Nanobody variants against the chaperone EcpD

We start with a nanobody of 124 residues that has no reliably predicted way of sitting on its target, the chaperone protein EcpD from Gammaproteobacteria. All the structures and binding effects here are computed rather than measured, and they may be mistaken.

Here is the target: MTRSLYRFTFMPQITRTARRWAALSLCLMSFASTHASASVTLLGNRVIYPAEAREKTLQFTNDDGTPALIQIWLDINNPKSTPENADAPFIASPQIFRMNPHSGQMVRLSFVGQPLPRDRESLFYLNFLQVPAVRQTDSDKNKLLLVVTNRLKVFYRPAGLAGDANHVIDRLSLRQAGNALHVDNPTGYYANVSQAAILSGAKRTVIPQADLIPPFSQASWPVNGEVRQVALRVINDYGVEITRTLSVAR

And here is the starting binder: QVQLVESGGGLVQAGGSLRLSCAASGRTYIVAVVGWFRRAPGKEREFVATIIVLDGLAFYTDSVKGRFTISRDHAKNTVSLQMNSLRPEDTAVYYCAARSLLPLSTRQEEYSYWGQGTRVTVSA

Numbering runs sequentially along each chain, without an antibody scheme. Each variant is built on, and compared with, the best design so far, which I call the incumbent.

We begin with p.Ser100His in the binder's CDR3 loop, where the serine has no assignable partner yet. When we examine predicted binding, the result is a loss relative to the incumbent. The binder's position remains uncertain, so contacts cannot tell us why.

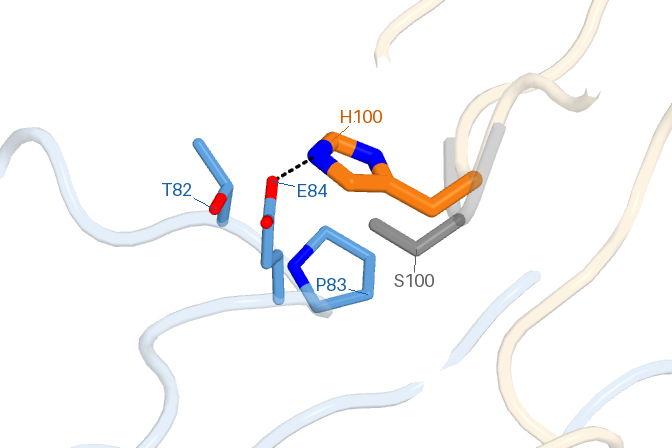
Here is p.Ser100His, old side chain gray and new one orange, with target Thr82, Pro83 and Glu84 in blue. Dashes in these pictures mark polar contacts in a single prediction; the discussion ignores those that don't recur across predictions.

Next is p.Leu54Ile in CDR2, again with no dependable contacts beforehand. All told, this variant is predicted to bind more strongly, and it becomes the incumbent. A definite pose appears, with Ile54 against target Ile96. Perhaps branching close to the backbone suits that hydrophobic strand residue.

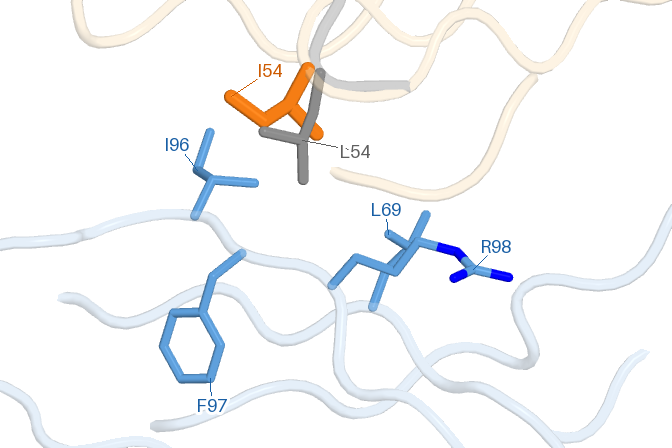
This is p.Leu54Ile with target Leu69, Ile96, Phe97 and Arg98.

Next door, p.Asp55Tyr replaces an aspartate resting on target Leu69. This form is expected to grip far less tightly. The pose becomes uncertain, possibly because the aromatic ring needs more room than the site offers.

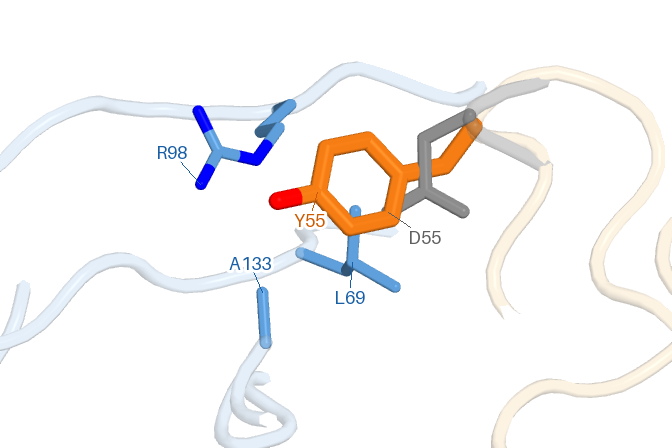
Here p.Asp55Tyr is overlaid on the earlier pose, with target Leu69, Arg98 and Ala133.

In CDR3, p.Leu102Asn changes a leucine that contacts target Leu69 and Val131 and makes a backbone hydrogen bond to target Gln71. The mutation yields a much looser predicted binder. No clear pose survives, and I suspect a polar amide is costly to bury among those hydrophobic side chains.

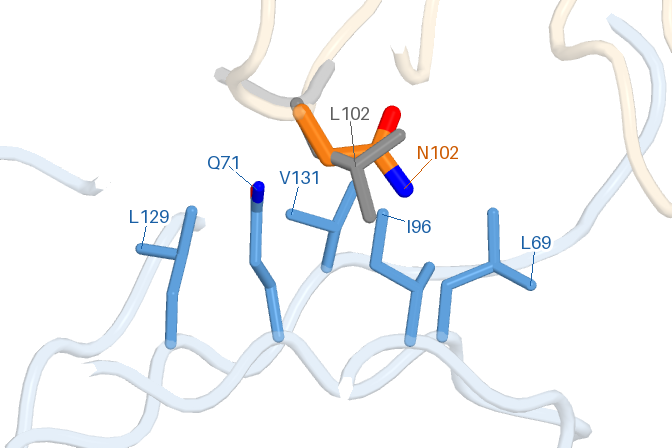
Here p.Leu102Asn is overlaid on the earlier pose, with target Leu69, Gln71 and Val131.

Now take p.Ile54Trp/p.Leu101Ser/p.Pro103Trp. Binder Ile54 meets target Ile96; Leu101 meets target Trp73, Pro83 and Leu129; and Pro103 meets target Val131, Leu145 and Val147. Introducing all three sharply lowers modelled binding. The binder can no longer be placed reliably. Added bulk and lost hydrophobic contact are both plausible causes, but we cannot separate them.

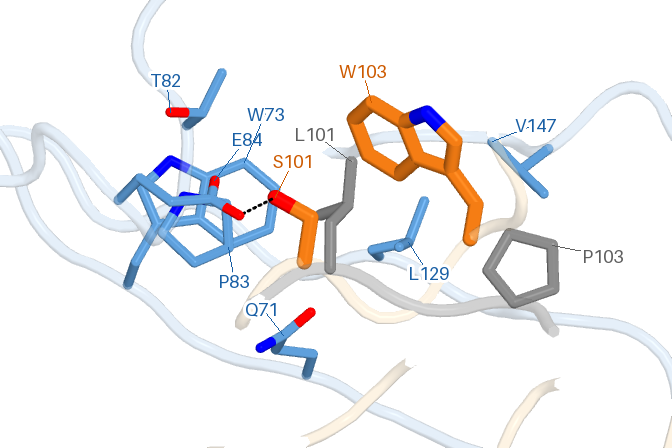
We see p.Leu101Ser/p.Pro103Trp with target Trp73, Pro83, Leu129 and Val147.

In CDR1, p.Arg27Tyr replaces an arginine that grazes target Pro83 and Glu84. Predicted binding shows a loss against the incumbent. The pose is again unresolved; the arginine's positive charge may have helped near the target's glutamate.

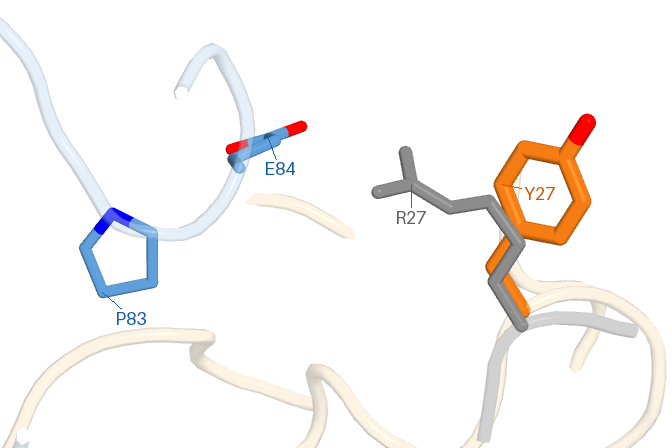
This is p.Arg27Tyr with target Pro83 and Glu84.

In the same loop, p.Ile30Leu alters a residue just brushing target Pro83. Overall, the variant is computed to bind more strongly, and we carry it forward. Leu30 now packs against that proline, suggesting that moving the branch outward improves the fit.

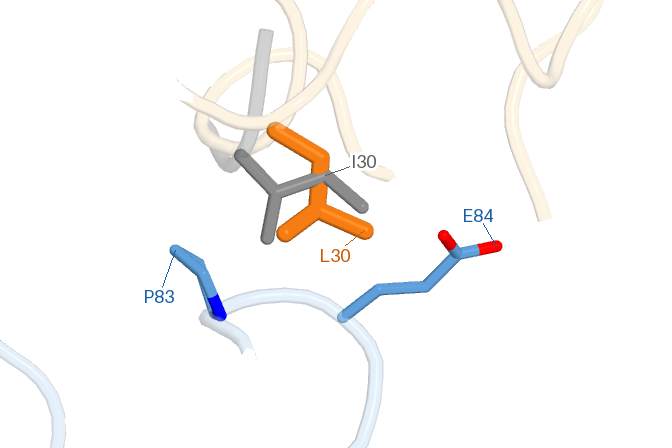
We see p.Ile30Leu with target Pro83 and Glu84.

With p.Leu102Ile we return to the leucine, which now lies against target Leu69, Gln71 and Val131. This form is predicted to grip about as tightly, so leucine stays. Isoleucine keeps the backbone hydrogen bond and adds target Ile70 and Ile96, while target Leu129 trades binder Leu101 for Pro103. Apparently either hydrophobic shape will do.

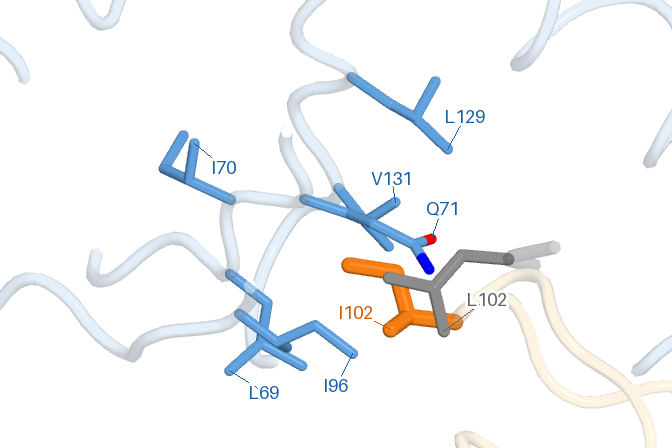
Here is p.Leu102Ile with target Leu69, Ile70, Gln71, Ile96 and Val131.

Then p.Asp55Asn removes the charge from the aspartate beside target Leu69. Applied to the incumbent, it yields a far looser binder in the prediction, with no settled pose. Since size hardly changes, the carboxylate itself probably matters, which would also fit the tyrosine result. Contact with a leucine does not explain that preference.

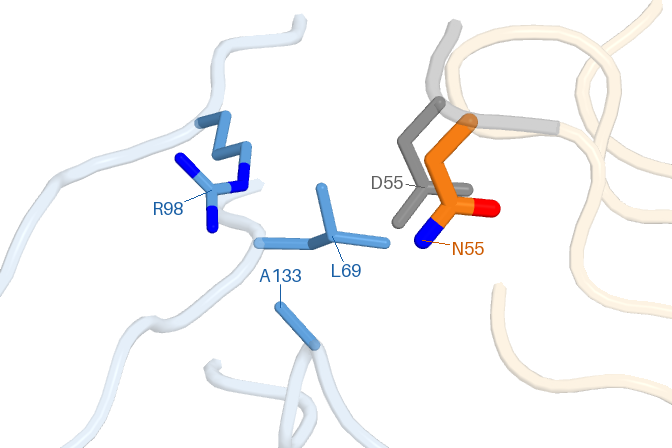
This is p.Asp55Asn with target Leu69, Arg98 and Ala133.

Further along CDR2, p.Leu57Ala shortens a leucine lying on target Arg135. Introducing it raises predicted binding, giving a new incumbent. Ala57 has no stable target contact, so the larger side chain may have been getting in the way at this polar loop.

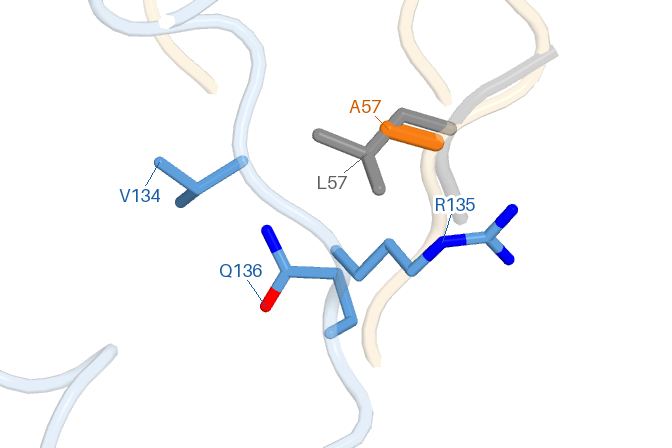
We see p.Leu57Ala with target Val134, Arg135 and Gln136.

Also in CDR2, p.Ile52Val trims an isoleucine packed against target Leu69. On predicted binding, the result is rough parity, and we keep isoleucine. Valine only skims Leu69, so the missing methyl group seems to contribute little.

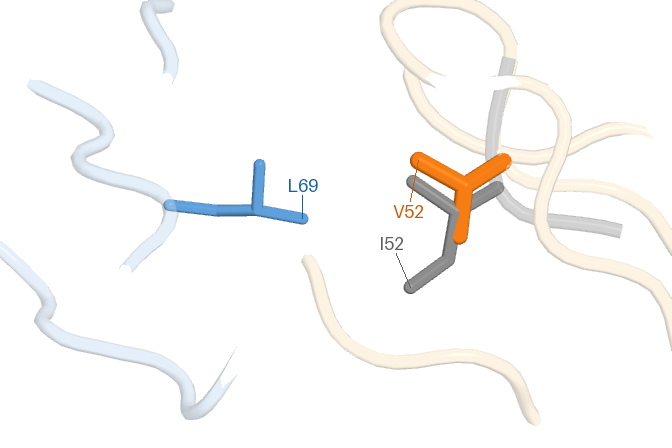
Here is p.Ile52Val with target Leu69.

Back in CDR3, p.Leu104Pro replaces a leucine with no lasting target contact. All told, the variant is expected to bind more strongly, and it takes over as incumbent. Proline has no steady partner here either, but the binder shifts on the target. Contacts leave the gain unexplained, though proline may usefully stiffen the loop.

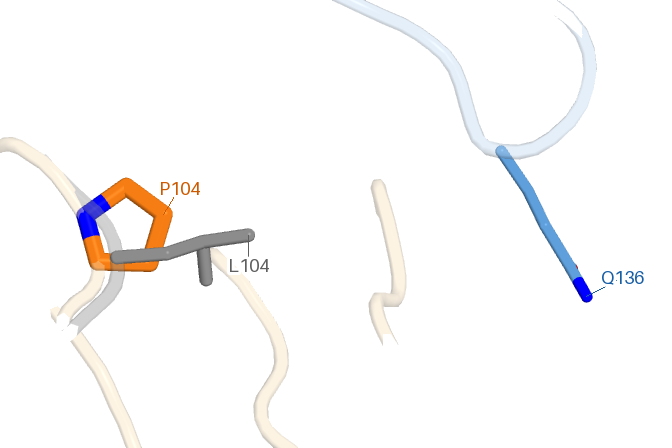
This is p.Leu104Pro with target Gln136.

Now p.Leu102Val shortens the leucine, which in this pose touches target Leu69 and Gln71. This form grips about as tightly in the model, and the incumbent stands. Valine retains the backbone hydrogen bond and adds target Ile96 and Val131. Binder Tyr60 and Ser100 gain hydrogen bonds to target Gln136 and Glu84 respectively, and target Leu129 again passes from binder Leu101 to Pro103. Notice that extra contacts need not improve a prediction.

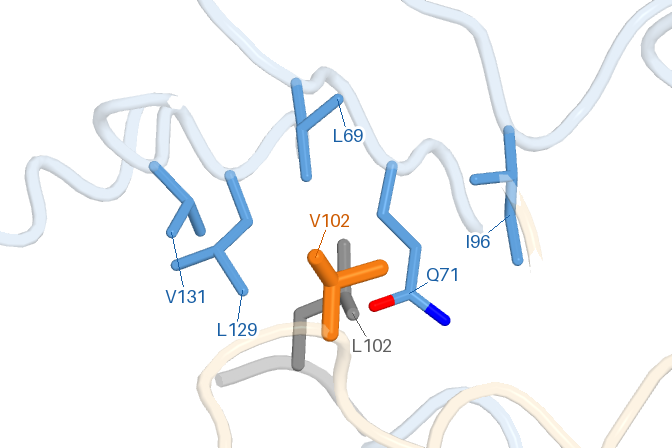
We see p.Leu102Val with target Leu69, Gln71, Ile96 and Val131.

In CDR1, p.Leu30Asp changes the leucine now resting against target Glu84. It yields a far looser predicted binder. Asp30 finds no stable partner, the pose moves, and binder Tyr113 loses both its packing and its hydrogen bond with Glu84. Repulsion between the two carboxylates is a likely cause.

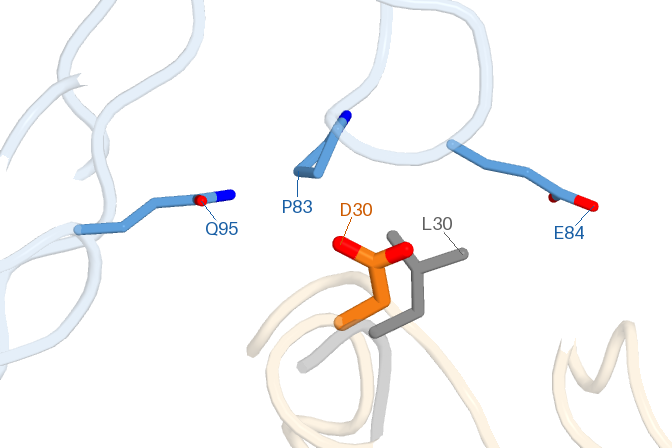
Here is p.Leu30Asp with target Pro83, Glu84 and Gln95.

Consider p.Val53Leu/p.Ile54Val/p.Pro103Val. Binder Val53 has no steady partner, Ile54 sits on target Ile96, and Pro103 on target Val131, Leu145 and Val147. Introducing the set raises computed binding, and all three go forward. The pose shifts, with Val54 reaching target Leu69, Ile96 and Phe97, and binder Leu102 adding target Ile70. Leu53 still lacks a partner, and Val103 only grazes target Leu129, Val131 and Val147. Better seating on the strands may be responsible, but no single mutation can take the credit.

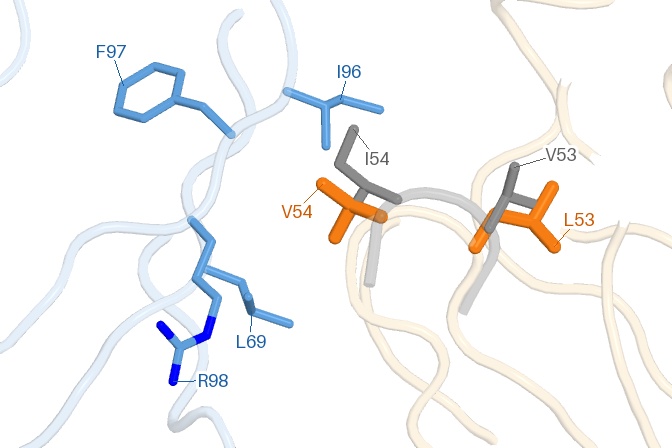
This is p.Val53Leu/p.Ile54Val with target Leu69, Ile96, Phe97 and Arg98.

Near the end of CDR3, p.Ser112Thr alters a serine hydrogen bonded to target Glu84. Predicted binding comes out about level with the incumbent, so serine stays. Threonine keeps the bond and adds packing on Glu84, suggesting that the shared hydroxyl is the useful part.

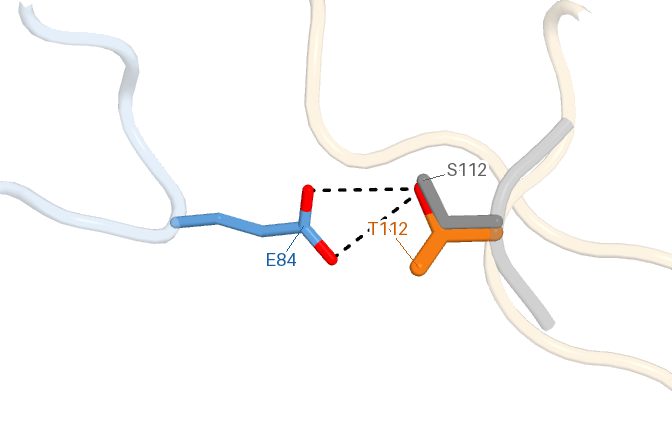
We see p.Ser112Thr with target Glu84.

In CDR1, p.Ala32His enlarges an alanine lightly touching target Gln71 and Ile96. Altogether, this variant is predicted to bind far more weakly. Histidine packs against Ile96, but binder Val54 loses target Phe97 and binder Leu102 loses target Ile70. The ring may prop the interface apart.

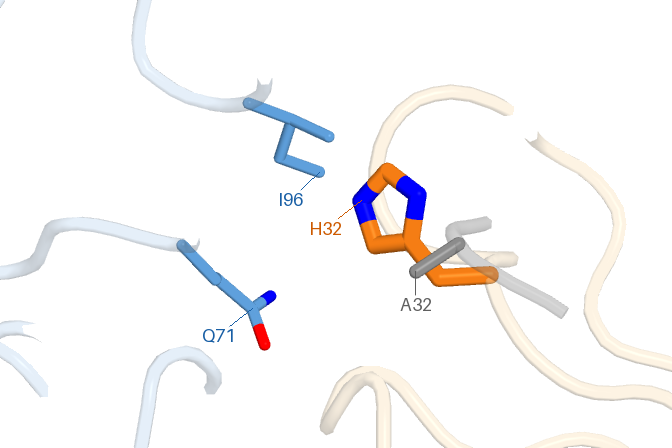
Here is p.Ala32His with target Gln71 and Ile96.

The best design overall, then, is p.Ile30Leu/p.Val53Leu/p.Leu54Val/p.Leu57Ala/p.Pro103Val/p.Leu104Pro. It has a confidently modelled interface and is predicted to bind far better than the start.

Its sequence is: QVQLVESGGGLVQAGGSLRLSCAASGRTYLVAVVGWFRRAPGKEREFVATIILVDGAAFYTDSVKGRFTISRDHAKNTVSLQMNSLRPEDTAVYYCAARSLLVPSTRQEEYSYWGQGTRVTVSA

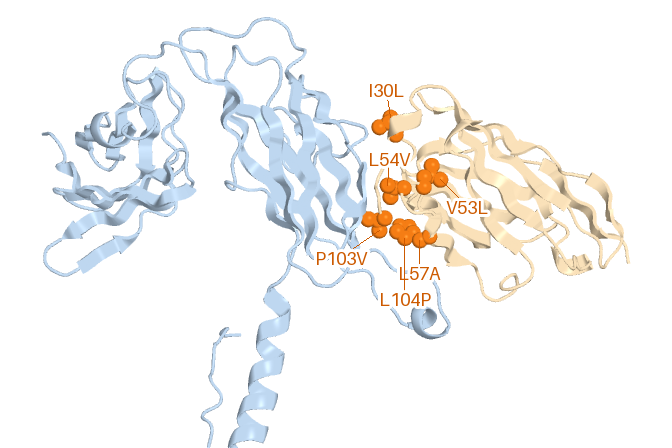
The whole final complex has the target pale blue, the binder pale orange and side chains differing from the start as orange spheres.

So what does EcpD want from a binder? The predictions favor modestly sized hydrophobic side chains on the target strands around Leu69, Ile96 and Phe97. Binder position 52 accepts isoleucine or valine, 54 appears to suit the same pair, and 102 takes leucine, isoleucine or valine. Backbone hydrogen bonds join binder Ser100 and Leu102 to target Gln71. Around this center, binder Leu101 covers target Pro83 and Leu129, binder Phe59 lies on target Val134 and Gln136, and binder Pro104 ends up against target Leu145.

The predictions also favor aspartate at binder position 55, leucine at 30 and small alanines at 32 and 57, with hydroxyl-bearing residues at 112 and 113 hydrogen bonding to target Glu84. In the binder, they advise against an acid at 30, a polar amide at 102, histidine at 32 or 100, tyrosine in place of Arg27, and the combination of tryptophans at 54 and 103 with serine at 101.